# Fitting a nanobody to a four helix bundle

A phenylalanine stands out from one helix of the target, a bacterial four helix bundle protein, with acidic residues on one side and small, mostly polar ones on the other. The binder is a nanobody that meets this surface with its three loops, CDR1, CDR2 and CDR3, and part of its framework. Every structure and binding effect described here is computed rather than measured.

Target sequence: MAKDPSRGEFRKRLYFFTLKLIEFIDQLPKDNVSQRIGDELFGSGTSVISSYIEASAATSTKEINIHTIASLKYANECKLWLALVRDSKRAKPEKVKWFLDELDDISKILADSIKK

Starting nanobody: QVQLQESGGGLVQPGGSLRLSCAASGDFKSIQFVGWYRQAPGHQRELVAVKIGGVLALYTESVKGRFTISRDNARKMVYLQMNSLKPEDTAVYYCNARSARPGASSSRFQSYWGQGTQVTVSS

This is the structural model for those sequences.
């Protein structure tokens, strides 16, 4: 359990992802649909890192798992909203691809940390 | 429903400091995310800082180490302490708040914005 020094590196990865996501959201078109998707992206995306930090502060396996599962659910929600941005042509597909690839990695790391 | 009102902007010399205040009215307890954005003429509004929950603050790279976001729940206030100000910090600064419901099966997030306060950094 103490063998993984990458916990600080994963938090930094989430921090960078979150900042990039907010920058991406701020550049979405200003129509009502884009702004609504942007609100959902902001909420789900920032909740990935905030739920992860709550898991890091938890003392029991049950509490750690509860917050880690929440973080994973928010990562999956974020994937949905990003796919809608891409498929509705509200951003360049290559920009969306970077976020989706990063979320795939993030969600695997989160899923891997549940239950053990 | 939340309403936000910024104050504390003004004219300041390079290297100076300002503290922006954002007074909230309404259901501030439901607000999980507070932040500051800025918009210079001819530019899109950009993130300056966001505070998520009680412990996590995110800053855009250009203000990191110079600006500090804070939140006072008792007074329903959000602050931005701006130190070592530069001419490129000149902008209208907007307070932002977003509601969230932890544990909901789907996200239901709603944004609230202030009307902005002008910050001008020039000699």
């Amino acid at each position: 359990m103490a063998k993984d020094p990458s916990r600080g590196e994963f938090r930094k990865r989430l921090y960078f992802f979150t900042l990039k996501l907010i920058e991406f959201i701020d550049q979405l078109p200003k129509d009502n649909v884009s702004q609504r998707i942007g609100d959902e992206l902001f909420g789900s995306g920032t909740s990935v890192i905030s739920s992860y930090i709550e898991a890091s502060a938890a003392t029991s396996t049950k509490e750690i798992n509860i917050h880690t599962i929440a973080s994973l659910k928010y990562a999956n929600e974020c994937k949905l909203w990003l796919a809608l941005v891409r498929d509705s042509k509200r951003a360049k597909p290559e920009k969306v691809k970077w976020f989706l690839d990063e979320l795939d990695d993030i969600s695997k790391i989160l899923a891997d940390s549940i239950k053990k | 429903q939340v309403q936000l009102q910024e104050s504390g902007g003004g004219l300041v010399q390079p290297g100076g400091s300002l503290r922006l205040s954002c007074a909230a009215s309404g259901d501030f307890k439901s607000i999980q995310f507070v932040g500051w954005y800025r918009q210079a003429p001819g530019h899109q509004r950009e993130l300056v800082a966001v505070k998520i929950g009680g412990v996590l603050a995110l800053y855009t790279e250009s203000v990191k180490g110079r600006f500090t976001i804070s939140r006072d729940n008792a007074r329903k206030m959000v602050y931005l302490q701006m130190n070592s100000l530069k001419p490129e910090d000149t902008a209208v600064y907007y307070c932002n708040a977003r509601s969230a419901r932890p544990g909901a099966s789907s996200s239901r997030f709603q944004s609230y914005w202030g009307q902005g306060t002008q910050v001008t950094v020039s000699s």

Residues are numbered sequentially along each chain, not by an antibody scheme. All substitutions are in the binder, and each step starts from the running best, which changes only when a variant is favored.

## CDR2 and its neighboring loops

Q: In CDR2, Val55 grazes target Ile53, and Leu58 rests against target Tyr15 and Thr18. How does Val55Pro/Leu58Gly fare?

A: It is strongly disfavored by the calculation, and no reliable binding pose emerges. Glycine removes a packing side chain and proline constrains the backbone, so either could be responsible.

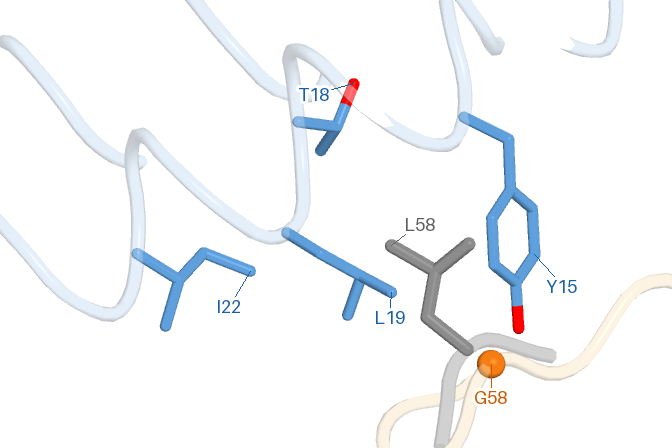
Leu58Gly, laid onto the earlier pose, with the old residue gray, the new one orange, and target Tyr15, Thr18, Leu19 and Ile22 blue. Throughout, dashed lines are the polar contacts of just the one model drawn; some don't hold up in repeat predictions, and the text doesn't count them.

Q: CDR2's Leu56 lies against target Ile49 and Ile53, while CDR3's Ser107 hydrogen-bonds to target Glu77. What follows from Leu56Asp/Ser107Gly?

A: The calculation strongly disfavors the pair and cannot place the nanobody with confidence. A charge against two isoleucines is probably costly, though losing the serine hydroxyl may also matter.

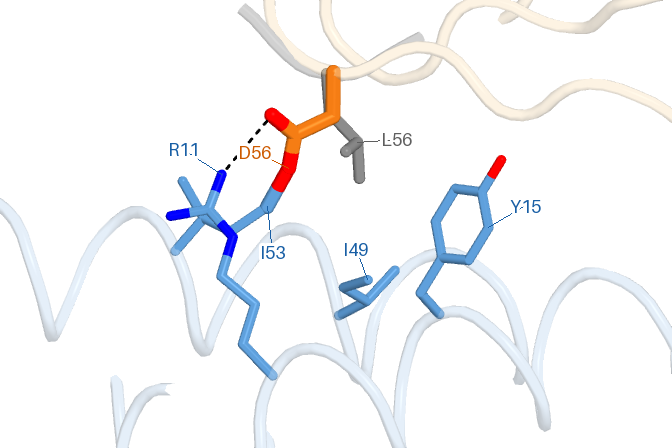
Leu56Asp near target Tyr15, Ile49 and Ile53.

Q: CDR1's Phe33 touches target Phe42, Leu56 meets target Ile49 and Ile53, and Leu58 meets target Tyr15 and Thr18. What does Phe33Asn/Leu56Val/Leu58Ile do?

A: It is strongly favored and becomes the running best. Asn33 keeps target Phe42 and adds a hydrogen bond to target Thr46. Val56 retains target Ile49, Ile58 extends its contacts to target Leu19, and binder Val55 settles against target Ser50 and Ile53. Better hydrophobic fit and the new polar bond may both help, but their shares cannot be separated.

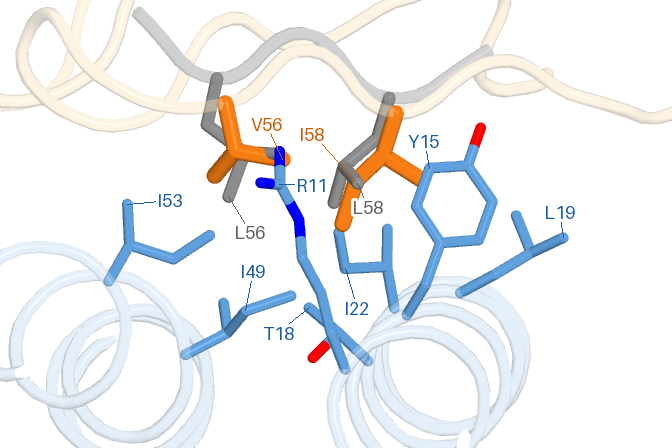
Leu56Val/Leu58Ile with target Tyr15, Thr18, Leu19, Ile49 and Ile53.

## CDR1 and CDR3 around target Phe42

Q: CDR1's Gln32 hydrogen-bonds to target Ser47, and CDR3's Phe109 covers target Glu40 and Gly43. What comes of Gln32Ile/Phe109Asp?

A: This step is strongly disfavored, leaving no dependable pose. Isoleucine cannot make a side-chain hydrogen bond, and aspartate is plausibly repelled by target Asp39 and Glu40.

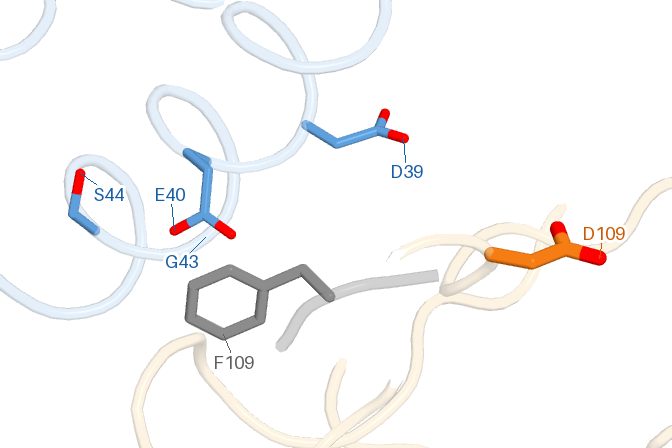
Phe109Asp, laid onto the earlier pose, beside target Asp39, Glu40 and Gly43.

Q: Binder Asn33 and CDR3's Arg98 both touch target Phe42; the first also bonds to target Thr46, and the second forms a salt bridge with target Asp39. How is Asn33His/Arg98Phe judged?

A: The calculation strongly disfavors it. His33 preserves the asparagine's contacts, and Phe98 meets target Phe42 and Gly43. The salt bridge disappears, however, and binder Val56 leaves target Ile49. The added packing apparently does not make up for these losses.

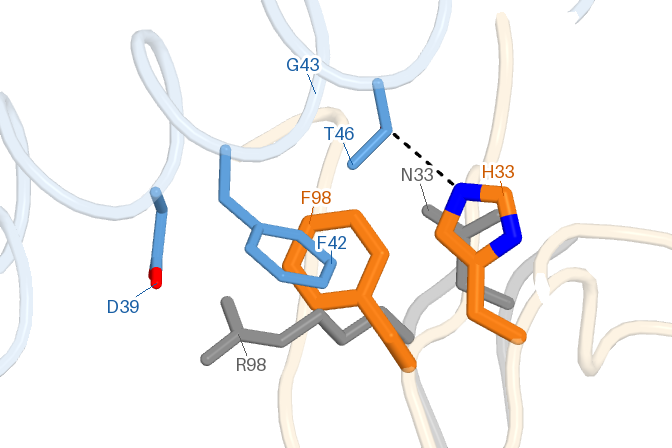
Asn33His/Arg98Phe around target Asp39, Phe42, Gly43 and Thr46.

Q: CDR2's Tyr59 hydrogen-bonds through its backbone to target Tyr15, and Arg98 engages target Asp39 and Phe42. What about Tyr59Asn/Arg98Ile?

A: It is disfavored. Asn59 keeps the backbone bond and Ile98 still touches target Phe42, which suggests the missing salt bridge as a cause. Framework Arg45 also comes near target Lys30, a possible repulsion.

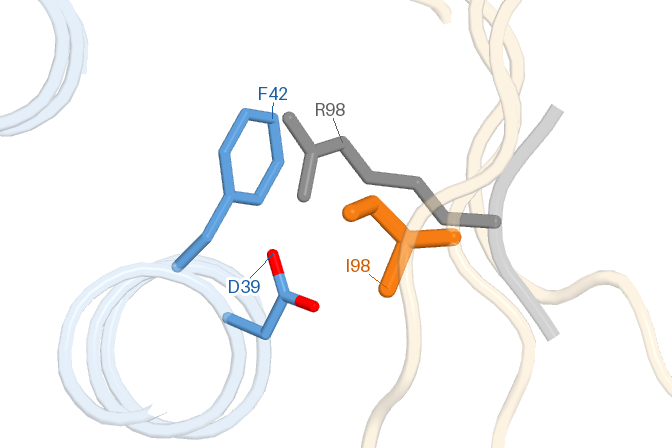
Arg98Ile beside target Asp39 and Phe42.

Q: Asn33Lys/Arg98Ser replaces the binder's partners for target Thr46 and Asp39, both of which also touch target Phe42. What is the result?

A: The variant is strongly disfavored, and its placement is uncertain. Serine cannot supply the salt bridge, and a positive charge at position 33 seems to be no substitute.

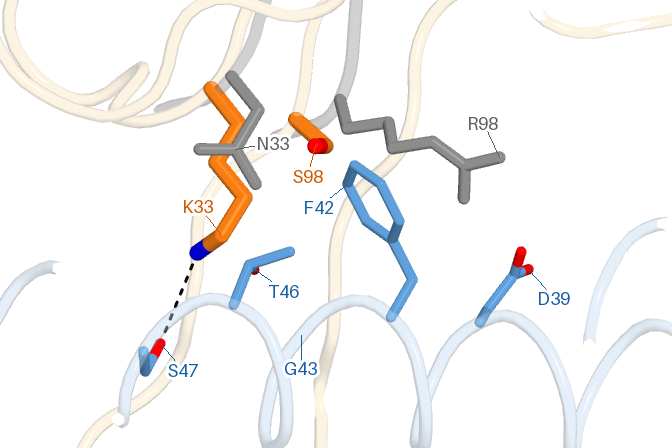
Asn33Lys/Arg98Ser near target Asp39, Phe42 and Thr46.

Q: Asn33 contacts target Phe42 and Thr46, CDR2's Ile52 leans on that same threonine, and CDR3's Ser106 brushes target Arg36. How does Asn33Asp/Ile52Leu/Ser106Glu compare?

A: The calculation disfavors it. The nanobody shifts, with Asp33 leaving target Phe42 to bond with target Ser50. Leu52 stays on target Thr46, and Glu106 skims target Tyr74. Binder Gln32 gains contacts, but Leu47 and Val56 lose target Ile22 and Ile49, so lost hydrophobic packing may be the cost.

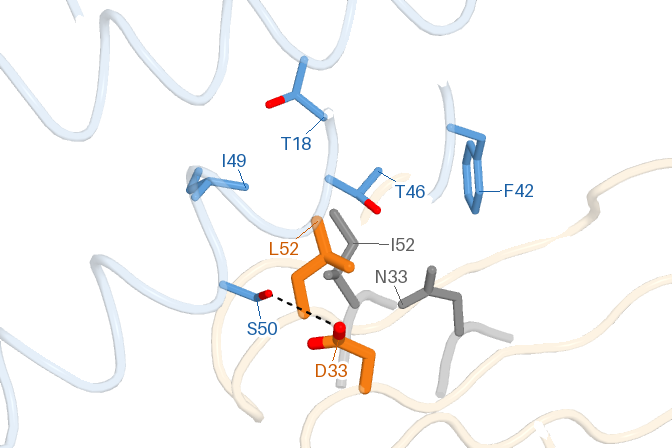
Asn33Asp/Ile52Leu among target Phe42, Thr46, Ile49 and Ser50.

## CDR3 and the acidic patch

Q: CDR2's Ala57 just reaches target Tyr15. In CDR3, Arg108 forms salt bridges with target Glu40 and Glu77, and Phe109 covers target Glu40 and Gly43. What does Ala57Met/Arg108His/Phe109Arg do?

A: The calculation is about neutral, so the running best stands. Arg109 keeps the packing and takes over the salt bridges, His108 engages target Arg36, and Met57 remains peripheral. Moving the charge along by one residue probably amounts to an even trade.

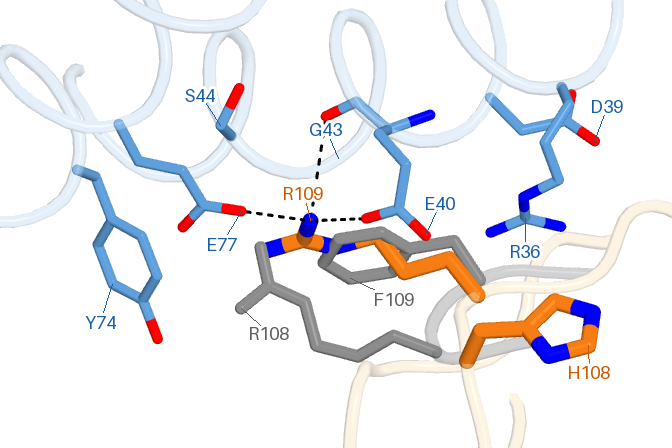
Arg108His/Phe109Arg with target Arg36, Glu40, Gly43 and Glu77.

Q: Binder Phe109 lies over target Glu40 and Gly43. What happens with Phe109Trp alone?

A: It is favored and carried forward. Trp109 keeps that packing and adds backbone hydrogen bonds to target Arg36 and Glu40. Glycine leaves an open spot on a helix, which a broader ring likely fills better. Here the gain belongs to one substitution.

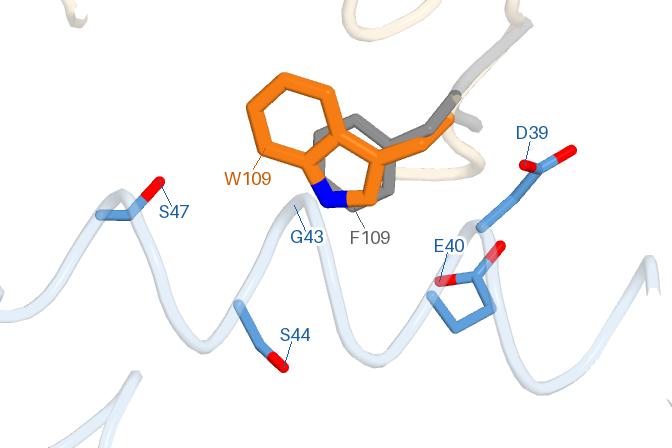
Phe109Trp over target Asp39, Glu40, Gly43 and Ser44.

## CDR2 across the helical face, with the flanking loops

Q: The backbone of binder Tyr59 bonds to target Tyr15. How does Tyr59Pro fare?

A: It is strongly disfavored by the calculation. Pro59 makes no lasting contact with the target. Asparagine kept the bond earlier, but proline lacks an amide hydrogen and restricts the chain, so the backbone is probably what matters.

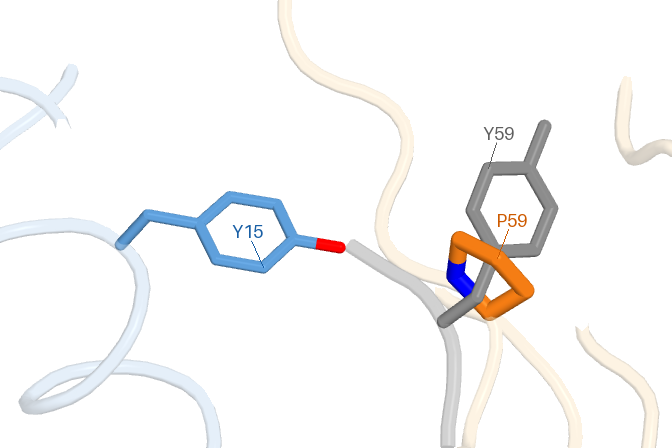
Tyr59Pro beside target Tyr15.

Q: Ile52 rests on target Thr46, and CDR3's Ser111 lightly touches target Asp39. What follows from Ile52Lys/Ser111Lys?

A: The pair is neither clearly favored nor disfavored, and is not kept. Lys52 stretches over target Thr46, Ser47 and Ser50, bonding to Ser47. Lys111 forms a salt bridge with target Asp39 and a hydrogen bond with target Gln35. The cost of immobilizing lysines and stripping their water may cancel these gains.

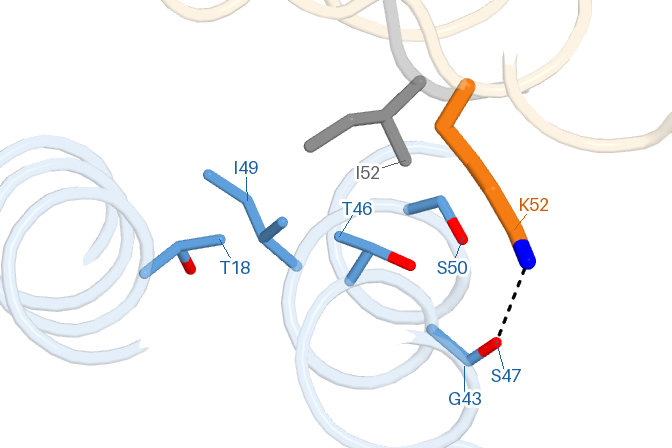
Ile52Lys along target Thr46, Ser47 and Ser50.

Q: Asn33 meets target Phe42 and Thr46, Ile58 meets target Tyr15, Thr18 and Leu19, and Ser111 grazes target Asp39. How is Asn33Gln/Ile58Val/Ser111Asn judged?

A: The calculation strongly disfavors it. Gln33 and Asn111 reproduce the old contacts, while Val58 loses target Thr18 and binder Arg108 loses its packing against target Arg36. A looser fit may contribute, but these modest changes do not explain so large a drop.

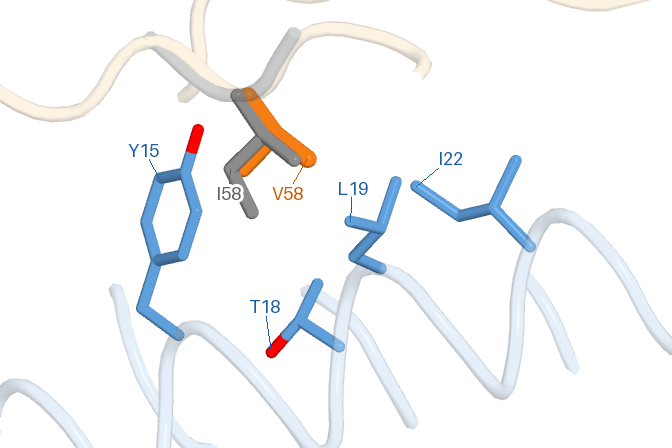
Ile58Val facing target Tyr15, Thr18 and Leu19.

Q: Val56 now sits against target Ile53, Ala57 brushes target Tyr15, and Ile58 nestles among target Tyr15, Thr18 and Leu19. What comes of Val56Phe/Ala57Trp/Ile58His?

A: It is strongly disfavored, with no trustworthy pose. Three consecutive rings may crowd a surface that accommodates compact aliphatic side chains.

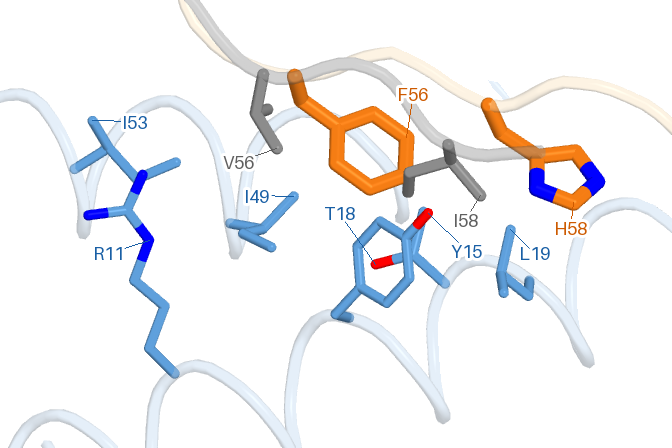
Val56Phe/Ile58His near target Tyr15, Leu19, Ile49 and Ile53.

Q: Neither CDR2's Gly53 nor CDR3's Gly103 touches the target consistently. What does Gly53Arg/Gly103Ile do?

A: The calculation favors it, and both substitutions join the running best. Arg53 lies along target Ser50 and forms a salt bridge with target Glu54, though binder Arg108 stops packing against target Arg36. Ile103 finds no regular partner. The arginine is the likelier contributor, but an effect of Ile103 on loop shape cannot be excluded.

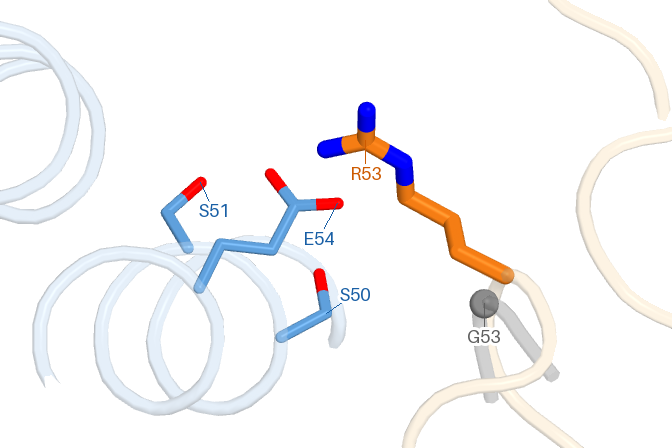
Gly53Arg beside target Ser50, Ser51 and Glu54.

Q: Asn33 now touches only target Phe42, Ile52 rests on target Thr46, and Arg108 sits near the like charge of target Arg36. How does Asn33Met/Ile52Leu/Arg108Lys compare?

A: It is strongly disfavored, and no convincing pose is found. Altered side-chain shapes near target Phe42 and Thr46 may disturb the fit, but there are no contacts to show the cause.

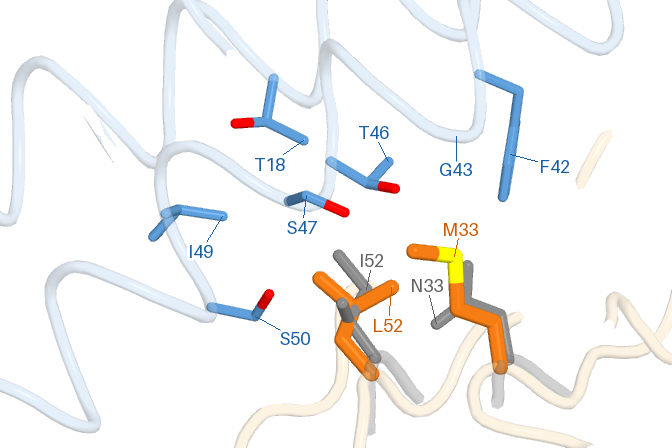
Asn33Met/Ile52Leu around target Phe42, Thr46 and Ile49.

## The whole interface

The overall best carries Phe33Asn/Gly53Arg/Leu56Val/Leu58Ile/Gly103Ile/Phe109Trp. The calculation strongly favors it over the start and predicts its interface with confidence.

Final nanobody: QVQLQESGGGLVQPGGSLRLSCAASGDFKSIQNVGWYRQAPGHQRELVAVKIRGVVAIYTESVKGRFTISRDNARKMVYLQMNSLKPEDTAVYYCNARSARPIASSSRWQSYWGQGTQVTVSS

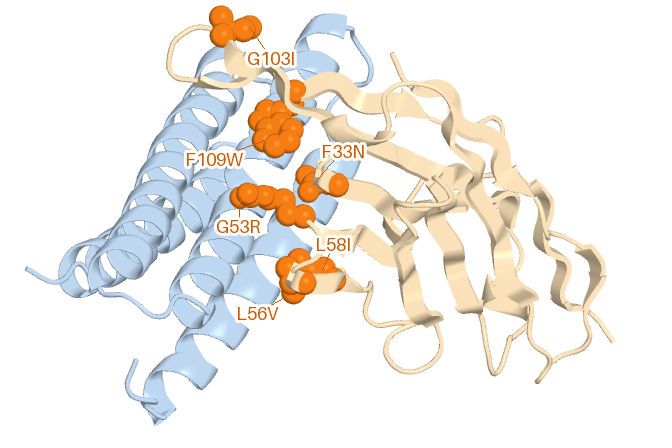
The final complex, with the target pale blue, the binder pale orange and the side chains that differ from the start as orange spheres.

The predictions favor compact, branched hydrophobic side chains in CDR2: Val56 against target Ile49 and Ile53, and Ile58 against target Tyr15, Thr18 and Leu19. Binder position 59 should keep a backbone able to bond with target Tyr15. Binder Leu47, Val50 and Ile52 add packing against target Ile22, Phe42 and Thr46, respectively.

Around target Phe42, the favored designs pair binder Asn33 with Arg98, which also bridges to target Asp39. Every variant replacing either is disfavored, although none changes one alone. The best-isolated gain is tryptophan at binder position 109, over target Glu40 and Gly43. Arginine at binder position 53 probably helps by reaching target Glu54.

The predictions argue against proline at binder position 59. Less certainly, since these changes come in groups, they also argue against aspartate at 33, 56 or 109, an uncharged residue at 98, a smaller one at 58, and a run of rings from 56 to 58.